The target was an XRE family transcriptional regulator from Pseudomonadota, possibly just one domain of the protein. The site was a mostly helical surface with adjoining loops, where acidic side chains lay alongside hydrophobic ones and a couple of arginines.

Target sequence: MFKNGMRPVHPGEVLREDFQSEMGFSAAALARALNVSTPTVNNILLERGGVSADMALRLAICLDTTPEFWLNLQTAYELRKAEQEHGDEIAAAVHRLVA

Starting nanobody: EVQLVESGGGLVQPGGSLRLSCAASGRPLRIYVIAWYRQAPGKGRELVAGINVARNIEYADSVKGRFTISRDNAKNTLYLQMNSLRPEDTAVYYCVAASNFPALSFGFGESSMDYWGQGTLVTVSS

All structures and binding effects described here were computed, and none was measured. Numbering runs sequentially along each chain, and residues belong to the nanobody unless assigned to the target.

At the start, CDR1 paired Arg27 with target Asp64 and rested Arg30 and Ile31 on target Phe19 and Phe69, respectively. Arg55 in CDR2 formed salt bridges with target Glu13 and Asp18, while Phe101 in CDR3 lay across target Asn72 and Ala76.

The first mutant, Arg30→Phe, was predicted to bind far less strongly than the starting design. The arginine had leaned on target Phe19, where a second ring might seem at home, but the mutant could not be placed reliably on the target, so there were no new contacts to interpret.

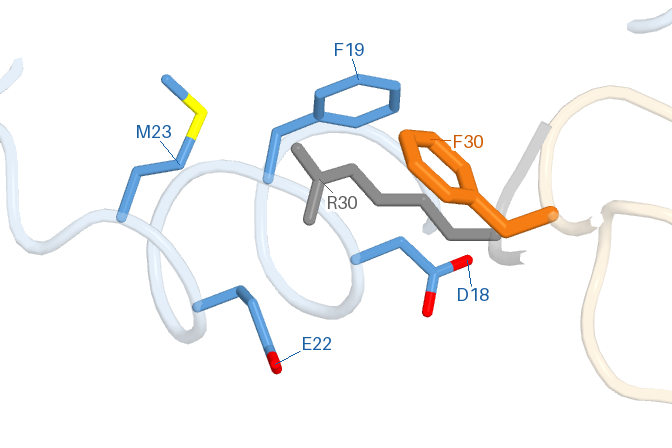
Arg30→Phe near target Asp18, Phe19 and Glu22, with the old side chain gray, the new one orange and target residues blue. These views use one predicted model apiece and draw its polar contacts as dashes; the description keeps to bonds found in a majority of the models.

Following Arg30→His, predicted binding was reduced. Histidine offered target Phe19 a shorter, mostly neutral neighbor, but again no dependable complex emerged, and the starting design remained the running best.

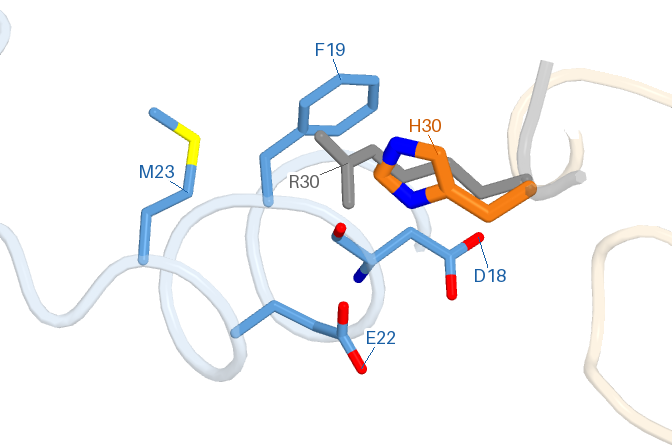
Arg30→His beside target Asp18, Phe19, Glu22 and Met23.

The computed effect of Ala103→Gln in CDR3 was unfavorable. The alanine had no stable contact to lose. A longer, polar side chain may have been hard to accommodate, though the mutant's placement was too uncertain to tell.

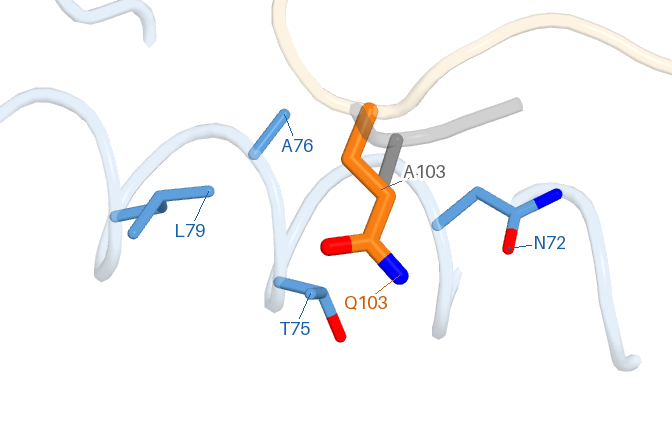
Ala103→Gln with target Asn72, Thr75, Ala76 and Leu79.

The mutant combining Ala54→Val and Phe101→Arg was predicted to bind about as strongly as the running best. In CDR2, Val54 settled against target Val9, which alanine had only grazed, while Arg101 gave up the ring's contacts with target Asn72 and Ala76. The nanobody shifted, bringing Pro28 onto target Asp64, breaking the Arg27 salt bridge and separating Val53 from target Leu73. Gains and losses may have cancelled, and neither swap was kept.

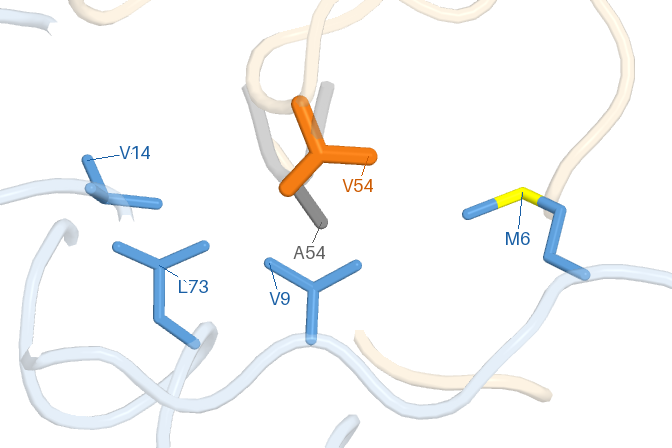
Ala54→Val among target Met6, Val9, Val14 and Leu73.

After Arg27→Tyr and Phe108→Met, modelled binding fell sharply. Arg27 had held target Asp64 by a salt bridge and a hydrogen bond to its backbone, whereas Phe108 in CDR3 merely brushed target Met6. The lost charge was a natural suspect, but with paired swaps and no trustworthy pose, blame could not be assigned.

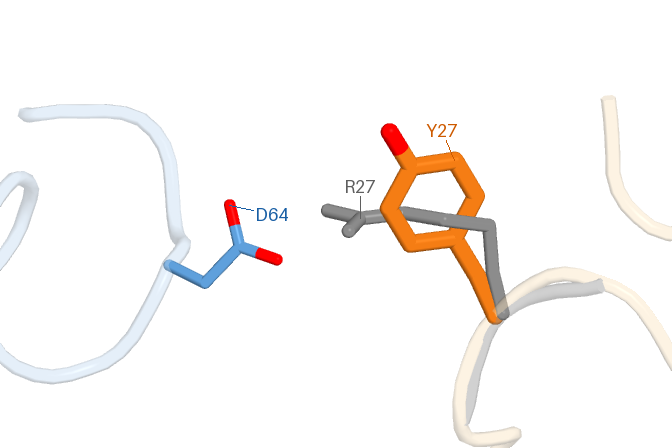
Arg27→Tyr near target Asp64, with the mutant laid onto the earlier design's pose.

Together, Val53→Pro and Phe106→Pro had a favorable predicted effect. In CDR2, Pro53 kept valine's contact with target Phe69 but let go of target Leu73, and in CDR3, position 106 moved from target Asn4 to target Met6. Elsewhere, Phe101 reached target Leu73, Ala103 met target Asn72, and the Ala74 backbone hydrogen-bonded to target Glu22. Proline restricts the backbone and may have steadied the loops in a suitable shape, although neither swap was tested alone. Both entered the running best.

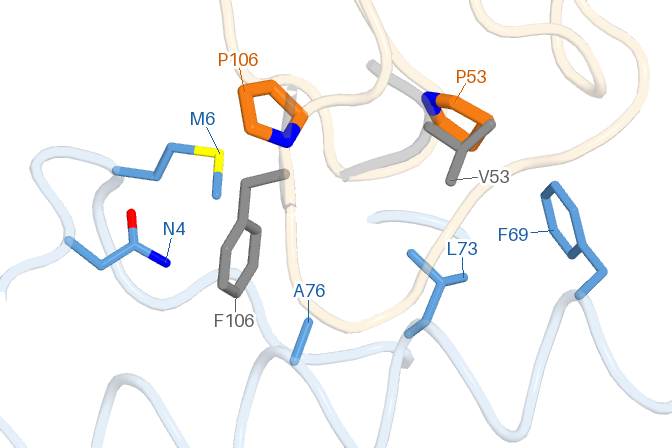
Val53→Pro and Phe106→Pro with target Asn4, Met6, Phe69 and Leu73.

A mutant carrying Arg27→Tyr and Ser105→Gly was predicted to bind less strongly than this new running best. Tyr27 lost both links to target Asp64 and found no lasting replacement. Position 105 in CDR3 had no steady partner before or after, so the lost salt bridge was the likelier cause, though glycine could also have loosened the loop.

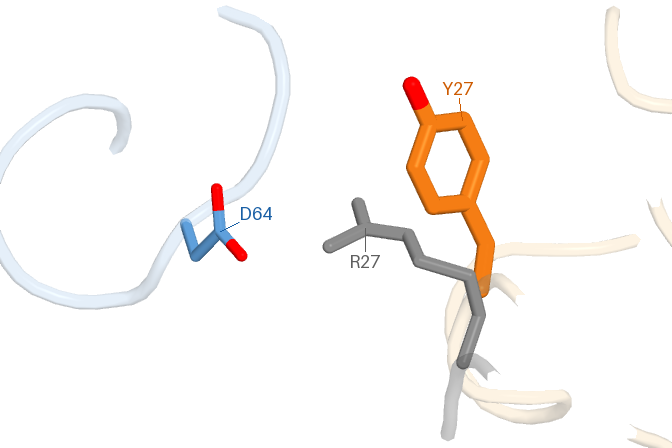
Arg27→Tyr beside target Asp64.

Following Asn56→Asp in CDR2, predicted binding was enhanced. Aspartate, nearly the same shape as asparagine, preserved the packing on target Met6 and added a salt bridge to target Arg80. Phe101 also regained target Ala76. Gaining a complementary charge without extra bulk probably explained the improvement, and Asp56 was carried forward with the prolines.

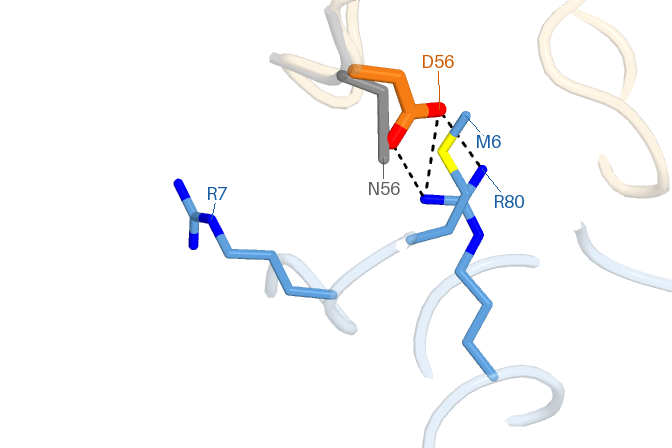
Asn56→Asp with target Met6, Arg7 and Arg80.

The computed effect of Ser105→Gln was strongly unfavorable. Neither side chain engaged the target steadily, so any cause was presumably indirect. Asp56 lost its bridge to target Arg80, and Arg55 stopped packing against target Glu13 and Glu17. However, Arg55 gained a bridge to target Glu17 and Arg30 a hydrogen bond to the backbone of target Asp18, leaving the size of the drop poorly explained.

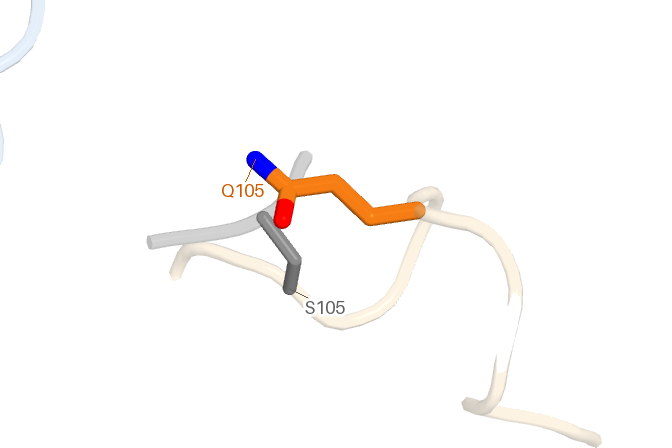
Ser105→Gln, with the old binder laid onto the new pose and no target residue near enough to draw.

With Arg30→Asn and Phe101→Tyr, the nanobody was expected to bind far more weakly than the running best. By now Arg30 lay against target Asp18 and Phe19 and bridged to target Glu22. Phe101 covered target Asn72, Leu73 and Ala76, its backbone hydrogen-bonded to that asparagine. Shortening one side chain or adding a hydroxyl to the other could have disturbed these patches, but no reliable complex was available to distinguish them.

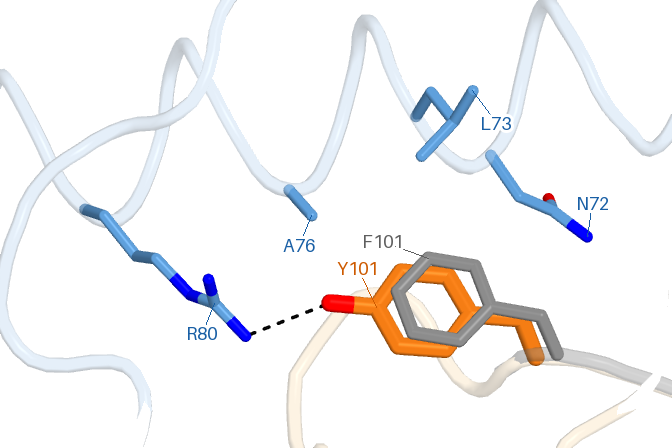
Phe101→Tyr with target Asn72, Leu73, Ala76 and Arg80.

After Arg27→Lys and Ala54→Leu, predicted binding was greatly reduced. Lysine kept the salt bridge to target Asp64 but not the backbone hydrogen bond. Leu54 pressed on target Val9 and Leu73, which alanine had scarcely reached, while its neighbors Arg55 and Asp56 lost target Glu13 and Met6, respectively. The leucine may have displaced CDR2, though the lysine could share the blame. New contacts elsewhere, including Ile31 on target Thr65, did not compensate.

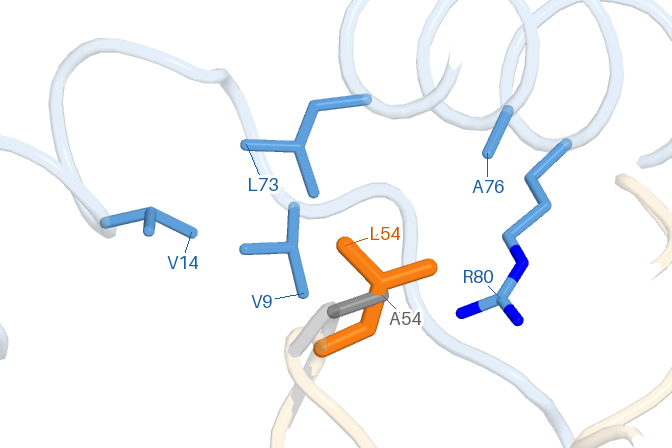
Ala54→Leu among target Val9, Val14, Leu73, Ala76 and Arg80.

Arg27→Glu had a strongly unfavorable effect on modelled binding. The salt bridge and hydrogen bond to target Asp64 vanished, and the reversed charge was probably repelled by that aspartate. A new contact between Leu104 and target Leu79 did not offset the loss.

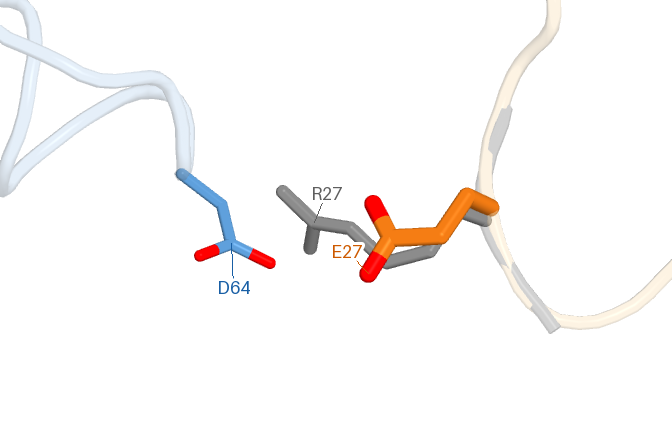
Arg27→Glu beside target Asp64.

The Ala103→His mutant was predicted to bind much less strongly than the running best. Alanine now sat against target Asn72 and Thr75, and histidine kept both while adding target Ala76, so the contacts alone did not explain the result. Taken with the earlier glutamine, it suggested a space suited to a small side chain.

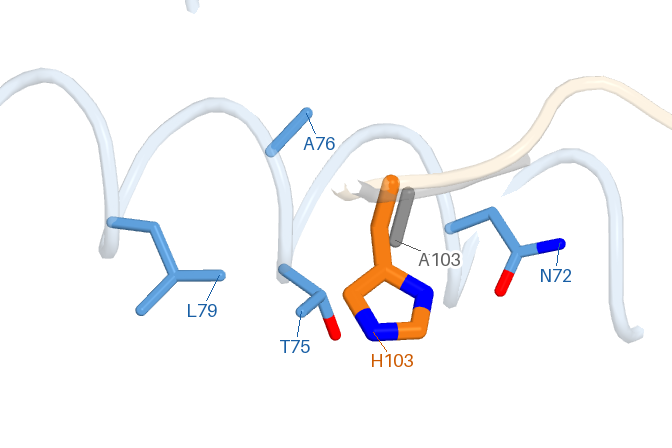
Ala103→His with target Asn72, Thr75, Ala76 and Leu79.

Following Glu58→Asp in CDR2, computed binding was essentially unaltered. Glutamate had only skimmed target Met6, and the shorter aspartate made no persistent contact, as might be expected at the rim of an interface. Glu58 stayed.

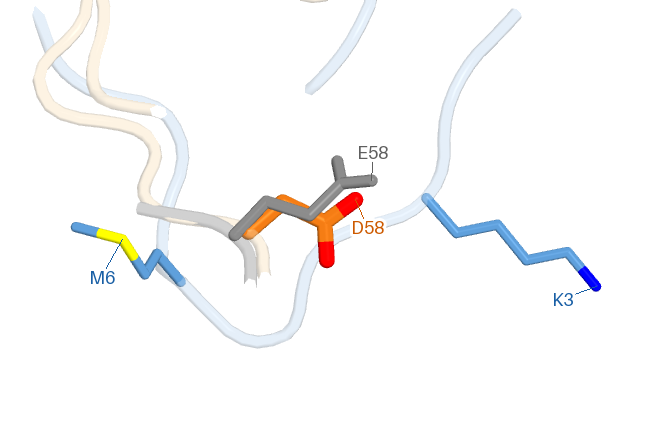
Glu58→Asp near target Lys3 and Met6.

The joint predicted effect of Arg55→Lys and Leu104→Tyr was roughly neutral. Lys55 kept the bridge to target Asp18, traded target Glu13 for Glu17 as its other charged partner, and lay along target Val9 and Val14. In CDR3, Tyr104 lost only a glancing contact with target Leu79. The acidic cluster seemed to accept either positive side chain, but neither swap was retained.

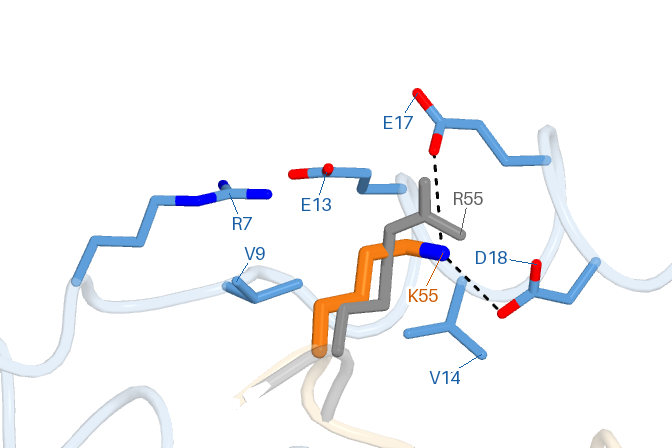
Arg55→Lys with target Arg7, Val9, Glu13, Val14, Glu17 and Asp18.

The Arg30→Lys mutant was expected to bind about as well as the running best. Lysine still rested on target Asp18 and Phe19, but exchanged the bridge to target Glu22 for a hydrogen bond to the backbone of target Asp18. Framework Asn73 picked up a hydrogen bond to that glutamate. It looked like an even trade, and the running best was unchanged.

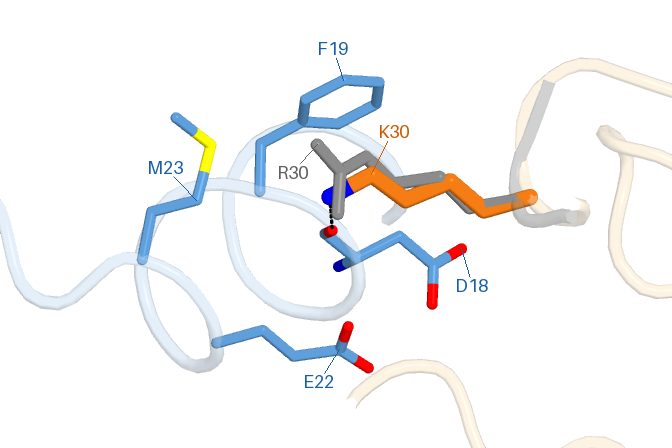
Arg30→Lys beside target Asp18, Phe19, Glu22 and Met23.

After Ile31→Met, modelled binding was reduced. The side chain left target Phe69 for target Thr65, and Phe101 lost target Ala76. Branched isoleucine probably fitted the aromatic surface better than the longer, more flexible methionine.

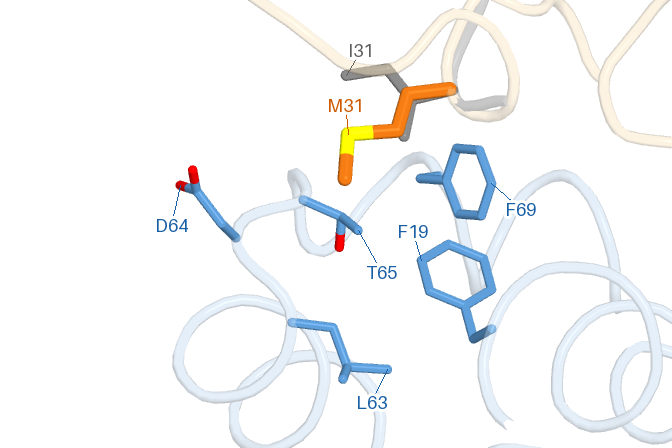
Ile31→Met among target Phe19, Thr65 and Phe69.

Arg30→Phe, now made on the running best, had a favorable predicted effect. The ring gave up the salt bridge but packed across target Asp18, Phe19 and Glu22, and Ile31 joined it on target Phe19. Arg55 lost its packing on target Glu13 and Glu17, but also moved clear of the like-charged target Arg7. The same swap had fared very badly in the starting design, so Pro53, Asp56 and Pro106, or some of them, may have established a pose in which the ring could fit. Phe30 was kept.

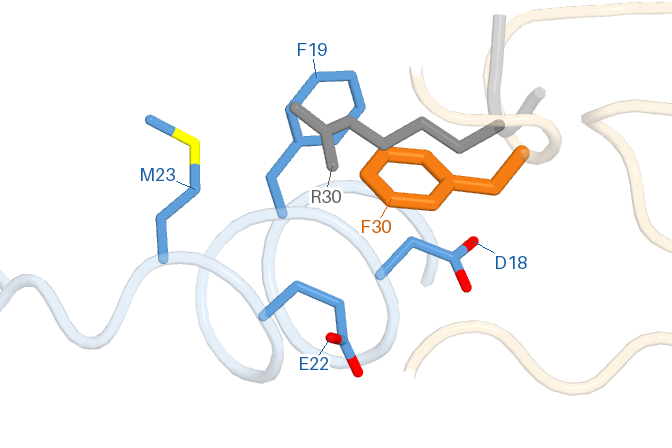
Arg30→Phe with target Asp18, Phe19, Glu22 and Met23.

The best design overall carried Arg30→Phe, Val53→Pro, Asn56→Asp and Phe106→Pro. It was predicted to bind far better than the start, and its interface was modelled with confidence.

Final nanobody: EVQLVESGGGLVQPGGSLRLSCAASGRPLFIYVIAWYRQAPGKGRELVAGINPARDIEYADSVKGRFTISRDNAKNTLYLQMNSLRPEDTAVYYCVAASNFPALSPGFGESSMDYWGQGTLVTVSS

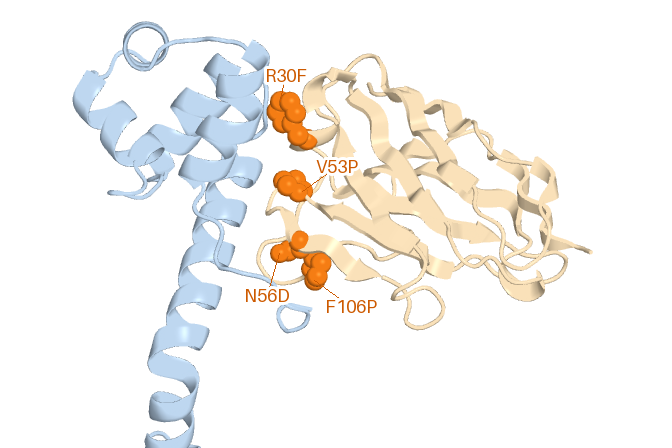
The final complex, with the target pale blue, the nanobody pale orange and side chains that differ from the start as orange spheres.

For this target, the predictions favored matched charges: arginine at 27 for target Asp64, a positive side chain at 55 for the acidic cluster around target Asp18, which framework Arg71 also engaged, and aspartate at 56 for target Arg80. They favored hydrophobic packing on target Phe19 from Ile31 and Phe30, the latter only once the other swaps were present. Phe101 and a small Ala103 covered the helix around target Asn72, while prolines at 53 and 106, favored as a pair, met target Phe69 and Met6. The predictions argued against a negative charge at 27, methionine at 31, larger side chains at 103 and glutamine at 105. Tyrosine at 27 or 101 and leucine at 54 also warranted caution, although each was seen only alongside another swap.